The target in these notes is a glyoxalase-like domain-containing protein from Streptomyces, and the sequence used may be only one domain of it. The binder is a nanobody, a single antibody domain that reaches its target mainly through three loops, CDR1, CDR2 and CDR3. Structures and outcomes alike were computed, not measured: each effect came from comparing how a structure prediction model scored the interfaces. Whether any of these designs really binds is unknown.

Target sequence: MSASTLAALDAPLLVLRVFSAEFAHLPAPTLGISAIVPDLLELSFHDDLAGFEAWRAALGFAPESVSYHEQSGGRTRVLTAQTGYAGAQVRLLGYAEIPARDGGRSRQGAGR

Starting binder sequence: EVQLVESGGGLVQAGGSLRLSCVASGITVSTSMMAWYRQPPGNERDWVATIYKDTTFYADSVKGRFTVSRDNAKNTLYLQMNSLEPEDTATYYCWDFKAKIWGQGTLVTVSS

Here is the predicted structure of the unmutated complex.
């Protein structure tokens, strides 16, 4: 496809508007819409699996439909569910980081 | 072969307590991302709690009343349920996100 206009994002924008009206009571995700993948609405939760699970249930994803994988050498666990919705693709992501207490990231205070 | 075996369910009065167990084989509970789900009669499975390493997450409906823990020597996941309400009546299942394996479930009935 050639360079897209804002109109190419109509589907995920419409879905997001519907979600904001229908699911205003749910935990707020990090939201992603991109011209690179113009059909996609991403909802992500970082170290907030309660938020992930609330949205999974609200969007009707069965637990069995959730994919599991690891990244960053096993330090990050990733849960993913995706489905078509009103002409868009909706992707729900849950990132769970294992805390780096003794790793090489940064020193915490002594004794922690 | 991965197996999960839940136990500890039963009939209990409102306000009571129960501890559920999930004995695992074929996986190591201490390093697994695992969860408890429950299925109320005639309904879909609802998320209850998730544990990975020393991090736990709870559904709002059980927060402060339920506690997930594990005994690594027995390769067992626990769900301590306090202040039980009739709405907690369900079959409780443990779940491993990587293996995508359910146990057979254990029935909890909370009478008013």
């Amino acid at each position: 496809m050639s360079a897209s206009t804002l109109a190419a994002l109509d589907a995920p924008l419409l879905v997001l508007r519907v979600f904001s009206a229908e699911f205003a009571h749910l935990p707020a995700p990090t939201l992603g819409i991109s011209a690179i993948v113009p059909d996609l609405l991403e909802l992500s939760f970082h170290d907030d699996l309660a938020g992930f699970e609330a949205w999974r249930a609200a969007l009707g994803f069965a637990p069995e439909s959730v994919s599991y994988h690891e990244q960053s050498g096993g330090r990050t666990r990733v849960l993913t569910a995706q489905t078509g919705y009103a002409g868009a693709q909706v992707r729900l992501l849950g990132y769970a980081e294992i805390p780096a207490r003794d790793g090489g990231r940064s020193r915490q205070g002594a004794g922690r | 072969e991965v197996q999960l075996v839940e136990s500890g369910g039963g009939l209990v009065q409102a306000g009571g307590s129960l501890r559920l167990s999930c004995v695992a084989s074929g996986i190591t509970v201490s390093t697994s991302m695992m969860a408890w789900y429950r299925q109320p009669p005639g309904n879909e499975r609802d998320w209850v709690a998730t544990i990975y390493k020393d991090t736990t997450f709870y559904a709002d409906s059980v927060k402060g009343r339920f506690t997930v823990s594990r005994d690594n020597a027995k390769n067992t996941l626990y769900l301590q349920m306090n202040s039980l309400e009739p709405e907690d009546t369900a079959t409780y299942y443990c779940w491993d996100f990587k293996a995508k394996i359910w146990g057979q479930g254990t029935l909890v009935t909370v009478s008013s």

Residues are numbered sequentially along each chain, not by an antibody scheme.

The modelled site on the target has a greasy centre and an acidic rim. The target's L49, Y68, L79 and I98 offer nonpolar or aromatic surface, R77 adds a positive charge among them, and D47, D48, E53, E64 and E70 bring negative charge around them. In the starting model, the binder's M33 (CDR1) sat against the target's L49, Y68, R77 and L79. From CDR2, Y52 and K53 both lay on I98, while F57 covered D47, D48 and L49. From CDR3, F97 packed against Y68 and L79, K98 rested on Y68, W95 lay on E64, and the side chain of K100 hydrogen-bonded to the backbone of E64 and V66. The binder's framework helped too: Y37 hydrogen-bonded to E53 and packed on P63, W47 lay on A50 and E53, and W102 packed on P63 and E64 and hydrogen-bonded to E64. This design was the first baseline.

The first step made one swap in CDR3, F97L. In the F97L variant, the binder's hold on the target was predicted to be far weaker, so the baseline stood. F97 had packed on the target's Y68 and L79, and with leucine the model no longer settled on a placement it trusted. Leucine is greasy but smaller and not aromatic, which may be why it could not stand in for phenylalanine here.

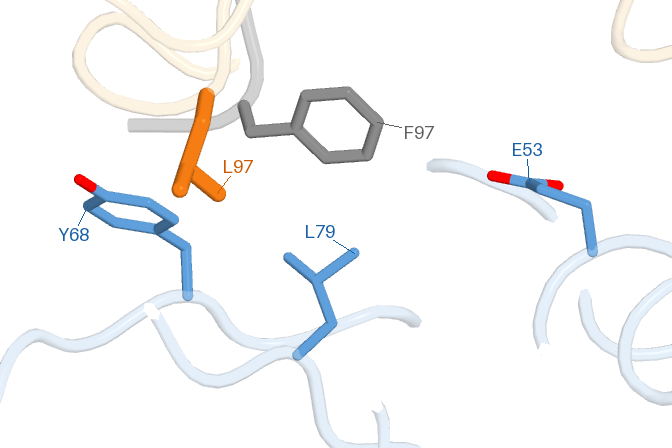
F97L on the binder, laid onto the earlier pose near the target's E53, Y68 and L79, with the old side chain in gray, the new one in orange and the target in blue. Dashes in these pictures mark polar contacts in a single prediction; the text counts only contacts that most of the models share.

The next step combined K53F and F57H in CDR2 with K98V and K100N in CDR3. The binder bearing K53F+F57H+K98V+K100N was expected to stick to the target far worse than the baseline, which was kept. Before the swaps, K53 lay on the target's I98, F57 on D47, D48 and L49, and K98 on Y68, while K100 hydrogen-bonded to the backbone of E64 and V66. Afterwards no reliable placement emerged, so there were no new contacts to compare, and the loss cannot be assigned to any one swap.

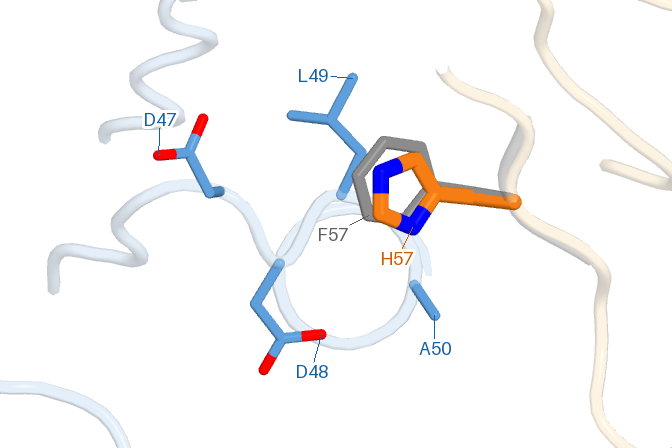
F57H on the binder, laid onto the earlier pose near the target's D47, D48, L49 and A50.

A single small swap in CDR3 followed, A99S. With A99S, the hold of the binder on the target was predicted to loosen greatly, and the baseline was unchanged. A99 had no steady contact with the target, and the model lost confidence in the placement once serine was there. The contacts do not explain so large a drop.

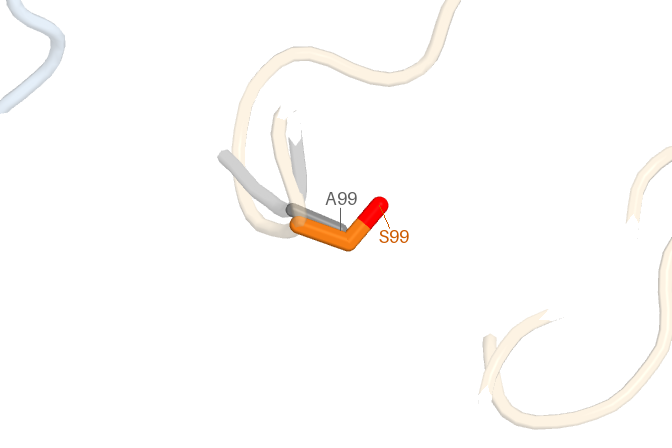
A99S on the binder, laid onto the earlier pose, with no target residue close enough to be drawn.

Four swaps came next: M33A in CDR1, T50L and Y52E in CDR2, and W95R in CDR3. Adding M33A+T50L+Y52E+W95R to the binder was predicted to make binding far weaker, and the baseline remained. M33 had packed on the target's L49, Y68, R77 and L79, Y52 on I98 and W95 on E64, while T50 only grazed L49. No trustworthy pose came back. Shrinking M33 and putting a charge beside I98 both look unfavourable on general grounds, but the step does not separate the four.

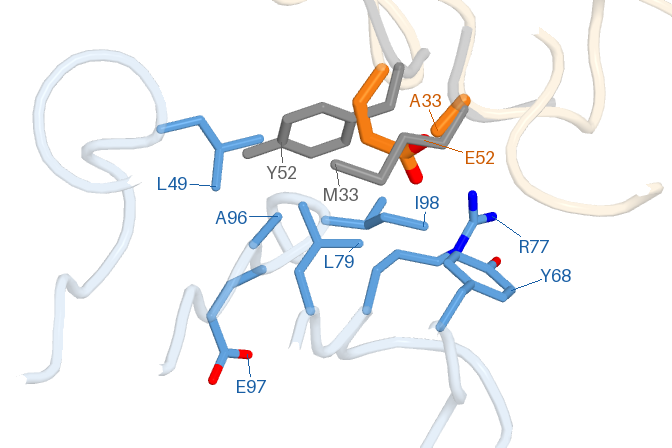
Y52E and M33A on the binder, laid onto the earlier pose near the target's L49, Y68, R77, L79, A96, E97 and I98.

The following step returned to CDR2 with K53I alone. In the K53I variant, the binder's hold on the target was predicted to be far stronger, and this design became the new baseline. Position 53 lay on the target's I98 both before and after. A likely reason is that isoleucine suits a greasy neighbour better than a charged lysine does. Two contacts also appeared elsewhere: the backbone of T31 hydrogen-bonded to R77, and the side chain of Y52 to the backbone of E97.

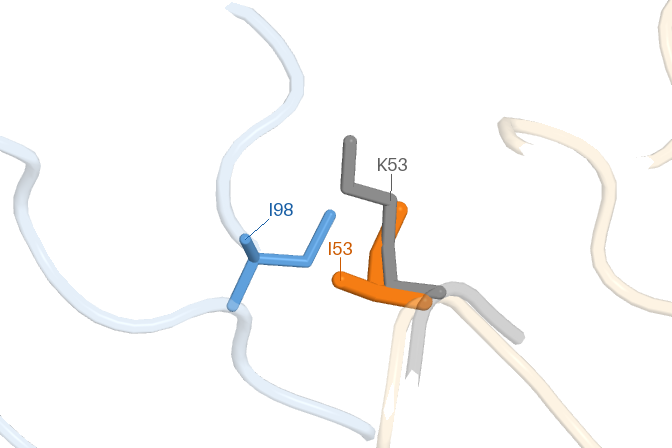
K53I on the binder, beside the target's I98.

Position 97 in CDR3 was then tested again, with F97N. The binder bearing F97N was predicted to stick to the target far worse than the baseline, and I53 was carried on without it. F97 had packed on the target's Y68 and L79. In the variant the binder was placed differently, and N97 hydrogen-bonded to E22 and Y85 and packed on Y85. Asparagine is small and polar, so it probably could not replace the aromatic packing at the original site.

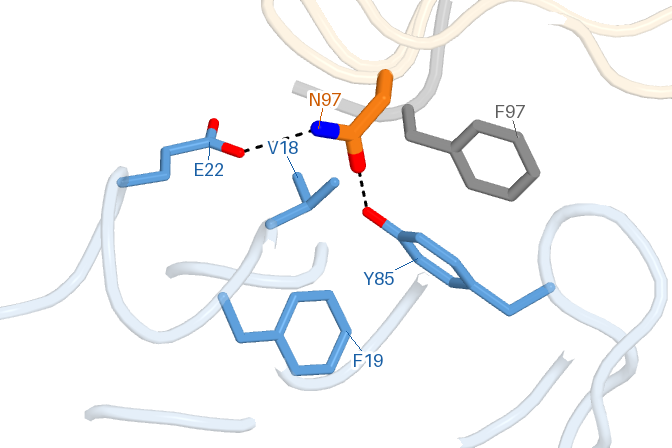
F97N, with the old binder laid onto the new pose, near the target's V18, F19, E22 and Y85.

Next came Y52I in CDR2. With Y52I, the hold of the binder on the target was predicted to tighten, and the swap joined I53 in the baseline. Y52 had packed on the target's L49, A96, E97 and I98 and hydrogen-bonded to the backbone of E97, whereas I52 kept only the packing on I98. The listed contacts shrank while the prediction improved, so they do not account for the gain.

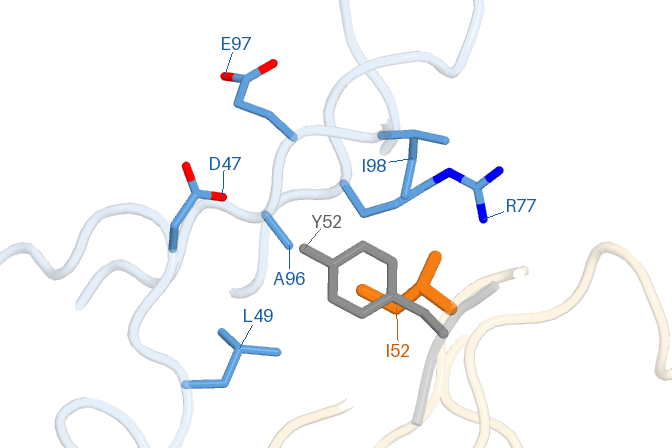
Y52I on the binder, near the target's D47, L49, R77, A96, E97 and I98.

The next step joined T31V in CDR1 to T55P, F57W and Y58Q in CDR2. Adding T31V+T55P+F57W+Y58Q to the binder was predicted to make binding no different, and the baseline was kept. V31 still hydrogen-bonded to the target's R77, as expected for a bond made by the binder's backbone. W57 kept the packing of F57 on D47, D48 and L49 and added a hydrogen bond to the backbone of D47. P55 brushed E97 and P99, and position 58 only touched A50 in either form.

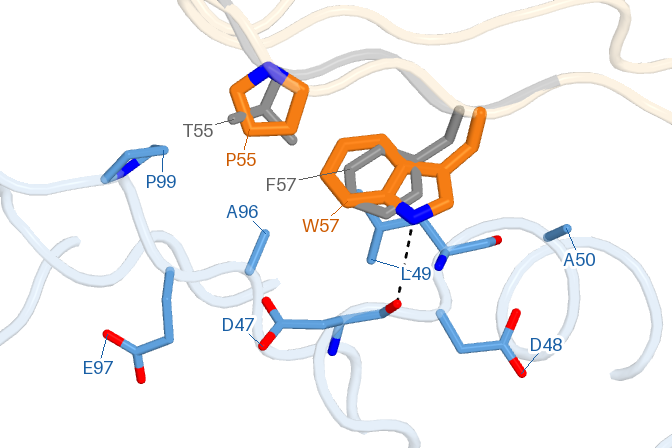
F57W and T55P on the binder, near the target's D47, D48, L49, A50, A96, E97 and P99.

S32A in CDR1, D54V and F57L in CDR2, and K100R in CDR3 were then made together. In the S32A+D54V+F57L+K100R variant, the binder's hold on the target was predicted to be weaker, so the baseline did not change. R100 kept the hydrogen bonds of K100 to the backbone of the target's E64 and V66. Position 32 grazed R77 as before, and position 54 still had no steady contact. The visible loss was at 57, where leucine packed on L49 but no longer on D47 or D48. Its smaller, non-aromatic side chain may have contributed, though the swaps were not separated.

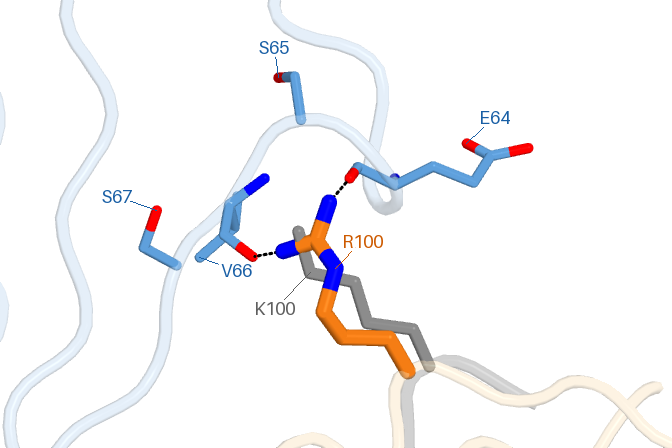
K100R on the binder, near the target's E64, S65, V66 and S67.

The following combination was I53L, T55N and F57S in CDR2 with K98R in CDR3. The binder bearing I53L+T55N+F57S+K98R was predicted to stick to the target worse than the baseline, which stayed in place. L53 still packed on the target's I98, and N55 brushed E97, I98 and P99. R98 kept its place on Y68 and formed a salt bridge with E70. S57, however, merely grazed L49 where F57 had covered D47, D48 and L49, and the T31 backbone bond to R77 disappeared. The new salt bridge evidently did not offset the rest, and the small serine is a plausible but unproven part of the loss.

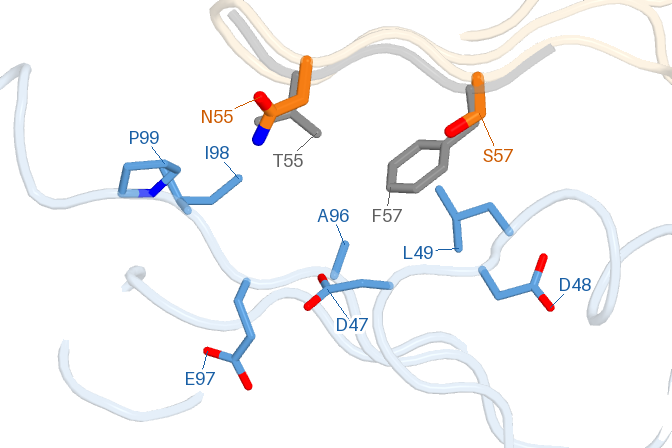
F57S and T55N on the binder, near the target's D47, D48, L49, A96, E97, I98 and P99.

Next, I53G, T55S and F57W in CDR2 were paired with F97Y in CDR3. With I53G+T55S+F57W+F97Y, the hold of the binder on the target was predicted to tighten, and all four swaps entered the baseline alongside I52. G53 made only slight contact with the target's I98, and S55 made none that was steady. W57 packed on D47, D48, L49 and A50 and hydrogen-bonded to the backbone of D47. Y97 kept the packing on L79, lost that on Y68 and gained a hydrogen bond to E53. W95 also reached P63. Tyrosine's mix of ring and hydroxyl fits a spot between greasy L79 and acidic E53, but the gain belongs to the group.

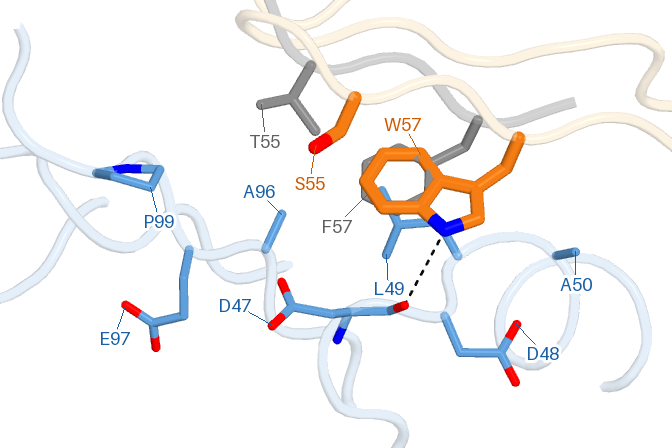
F57W and T55S on the binder, near the target's D47, D48, L49, A50, A96, E97 and P99.

Y97N then tested position 97 on its own. Adding Y97N to the binder was predicted to make binding far weaker, and Y97 was retained. Y97 had hydrogen-bonded to the target's E53 and packed on L79, while N97 only hydrogen-bonded to the backbone of V66. I52 gained packing on Y68 and W57 on A96, but T31's backbone bond to R77, M33's packing on L49 and Y37's bond to E53 were all lost. The missing aromatic ring is again the likeliest reason.

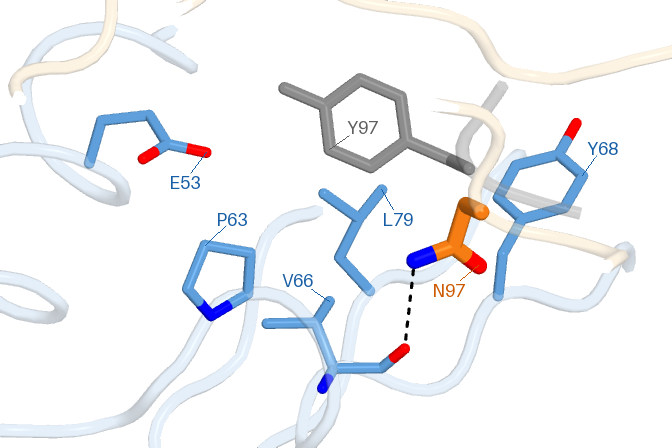
Y97N on the binder, near the target's E53, P63, V66, Y68 and L79.

The step after that combined M34L in CDR1, I52L in CDR2, and K98G and A99S in CDR3. In the M34L+I52L+K98G+A99S variant, the binder's hold on the target was predicted to be unchanged, and the baseline was kept. L52 packed on the target's R77, A96 and I98, adding A96 to what I52 had touched, and M33 gained packing on R77. G98 only brushed Y68, where K98 had packed. Positions 34 and 99 had no steady contact in either form. S99, so costly earlier, was tolerated in this company.

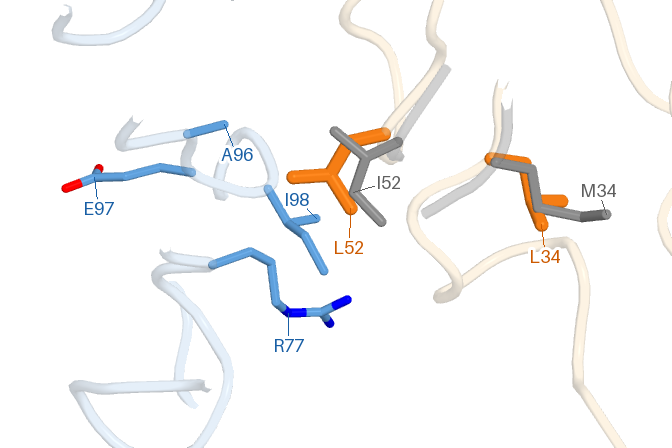
I52L and M34L on the binder, near the target's R77, A96, E97 and I98.

D54T in CDR2 was a single swap. The binder bearing D54T was predicted to stick to the target as well as the baseline, which was left as it was. Neither D54 nor T54 had a steady contact with the target, which fits the lack of change.

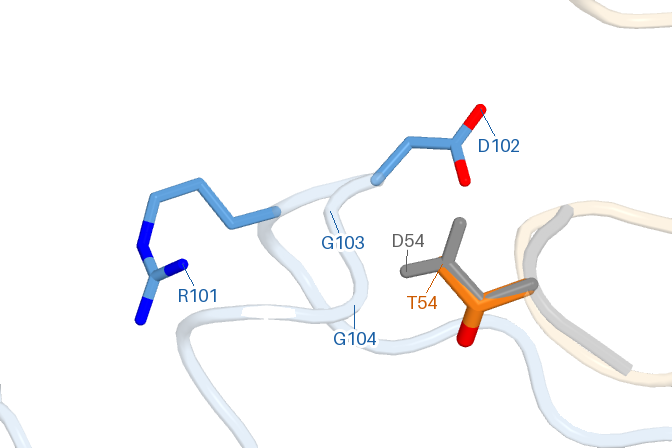
D54T on the binder, near the target's R101, D102, G103 and G104.

I52F and W57E in CDR2 were next joined to Y97K and K98V in CDR3. With I52F+W57E+Y97K+K98V, the hold of the binder on the target was predicted to loosen greatly, and none of the four was kept. F52 packed on the target's L49 and A96 instead of R77 and I98. E57 held on to D48 and L49 but put a negative charge close to acidic D48, an unfavourable pairing. K97 formed a salt bridge with E53 and still packed on L79, and V98 still lay on Y68. M33 gained R77 and T50 gained L49, while the T31 backbone bond to R77 was lost. The swaps were not separated, but the salt bridge at 97 did not rescue the set.

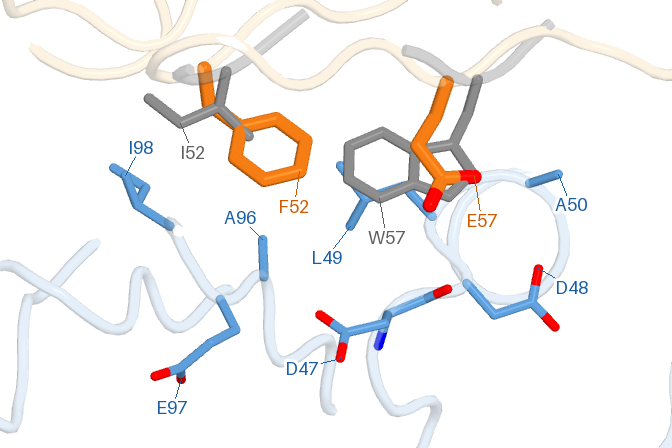
W57E and I52F on the binder, near the target's D47, D48, L49, A50, A96, E97 and I98.

I52N was then tried alone in CDR2. Adding I52N to the binder was predicted to make binding no different, so I52 stayed. I52 had packed on the target's R77 and I98, whereas N52 hydrogen-bonded to R77 and to the backbone of E97. M33 exchanged Y68 for R77, T50 packed on L49, and K100 packed on E64. Polar contacts at 52 seem to have made up for the lost greasy packing.

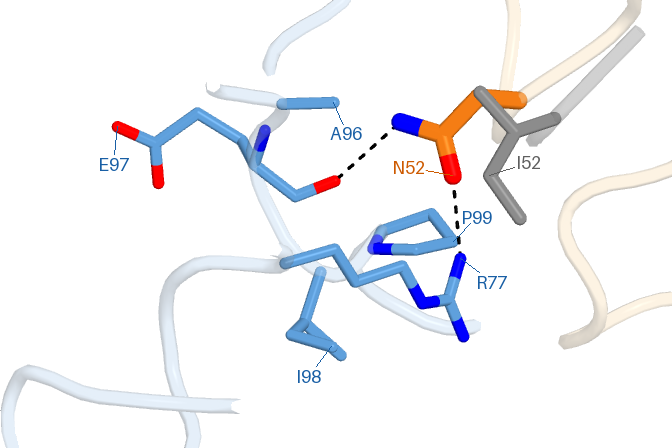
I52N on the binder, near the target's R77, A96, E97, I98 and P99.

That was the last step. The best design overall was the one carrying Y52I+K53G+T55S+F57W+F97Y relative to the start, and it was predicted to bind far more strongly than the starting design.

Final binder sequence: EVQLVESGGGLVQAGGSLRLSCVASGITVSTSMMAWYRQPPGNERDWVATIIGDSTWYADSVKGRFTVSRDNAKNTLYLQMNSLEPEDTATYYCWDYKAKIWGQGTLVTVSS

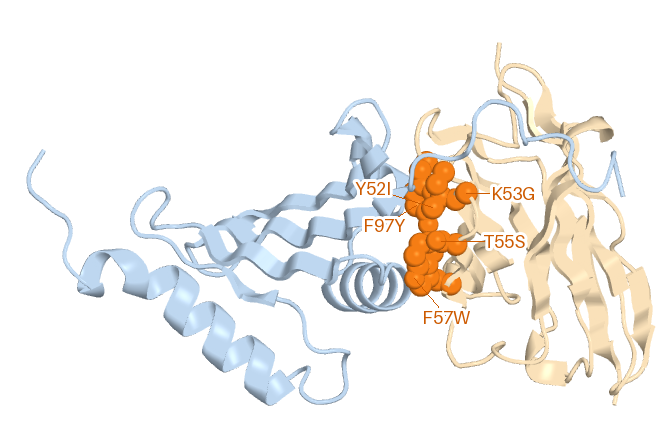
The whole final complex, with the target in pale blue, the binder in pale orange and the side chains that differ from the start as orange spheres.

What the predictions favor is clearest at position 97, which faces the target's L79 and E53. It wants an aromatic side chain: leucine and asparagine were each far worse as single swaps, and lysine fell within a far worse group. Tyrosine arrived in a group that improved the prediction, so its edge over phenylalanine is not isolated.

Position 57, over the target's D47, D48 and L49, appears to want a large aromatic. Tryptophan appeared in a neutral group and an improved one, while histidine, leucine, serine and glutamate all came in groups that lost. Glutamate is the one to avoid most, given the acidic neighbours.

At position 53, beside the target's I98, the predictions favor giving up lysine. Isoleucine alone brought a large gain, and glycine was later accepted within an improved group, so bulk there is not essential. Position 52 is more forgiving: isoleucine improved on tyrosine, asparagine matched it, and leucine was neutral in a group, though phenylalanine and glutamate sat in groups that did far worse.

M33, W95 and K100 also carry contacts in the final model, and each is best kept by default, since changes there were tried only in groups that lost. Position 54 can probably vary, as threonine made no difference. Finally, a new salt bridge is not enough by itself: those formed at 97 and 98 came in groups that lost ground. This target seems to ask first for broad aromatic cover over its greasy patches, with polar bonds to its acidic rim added around that.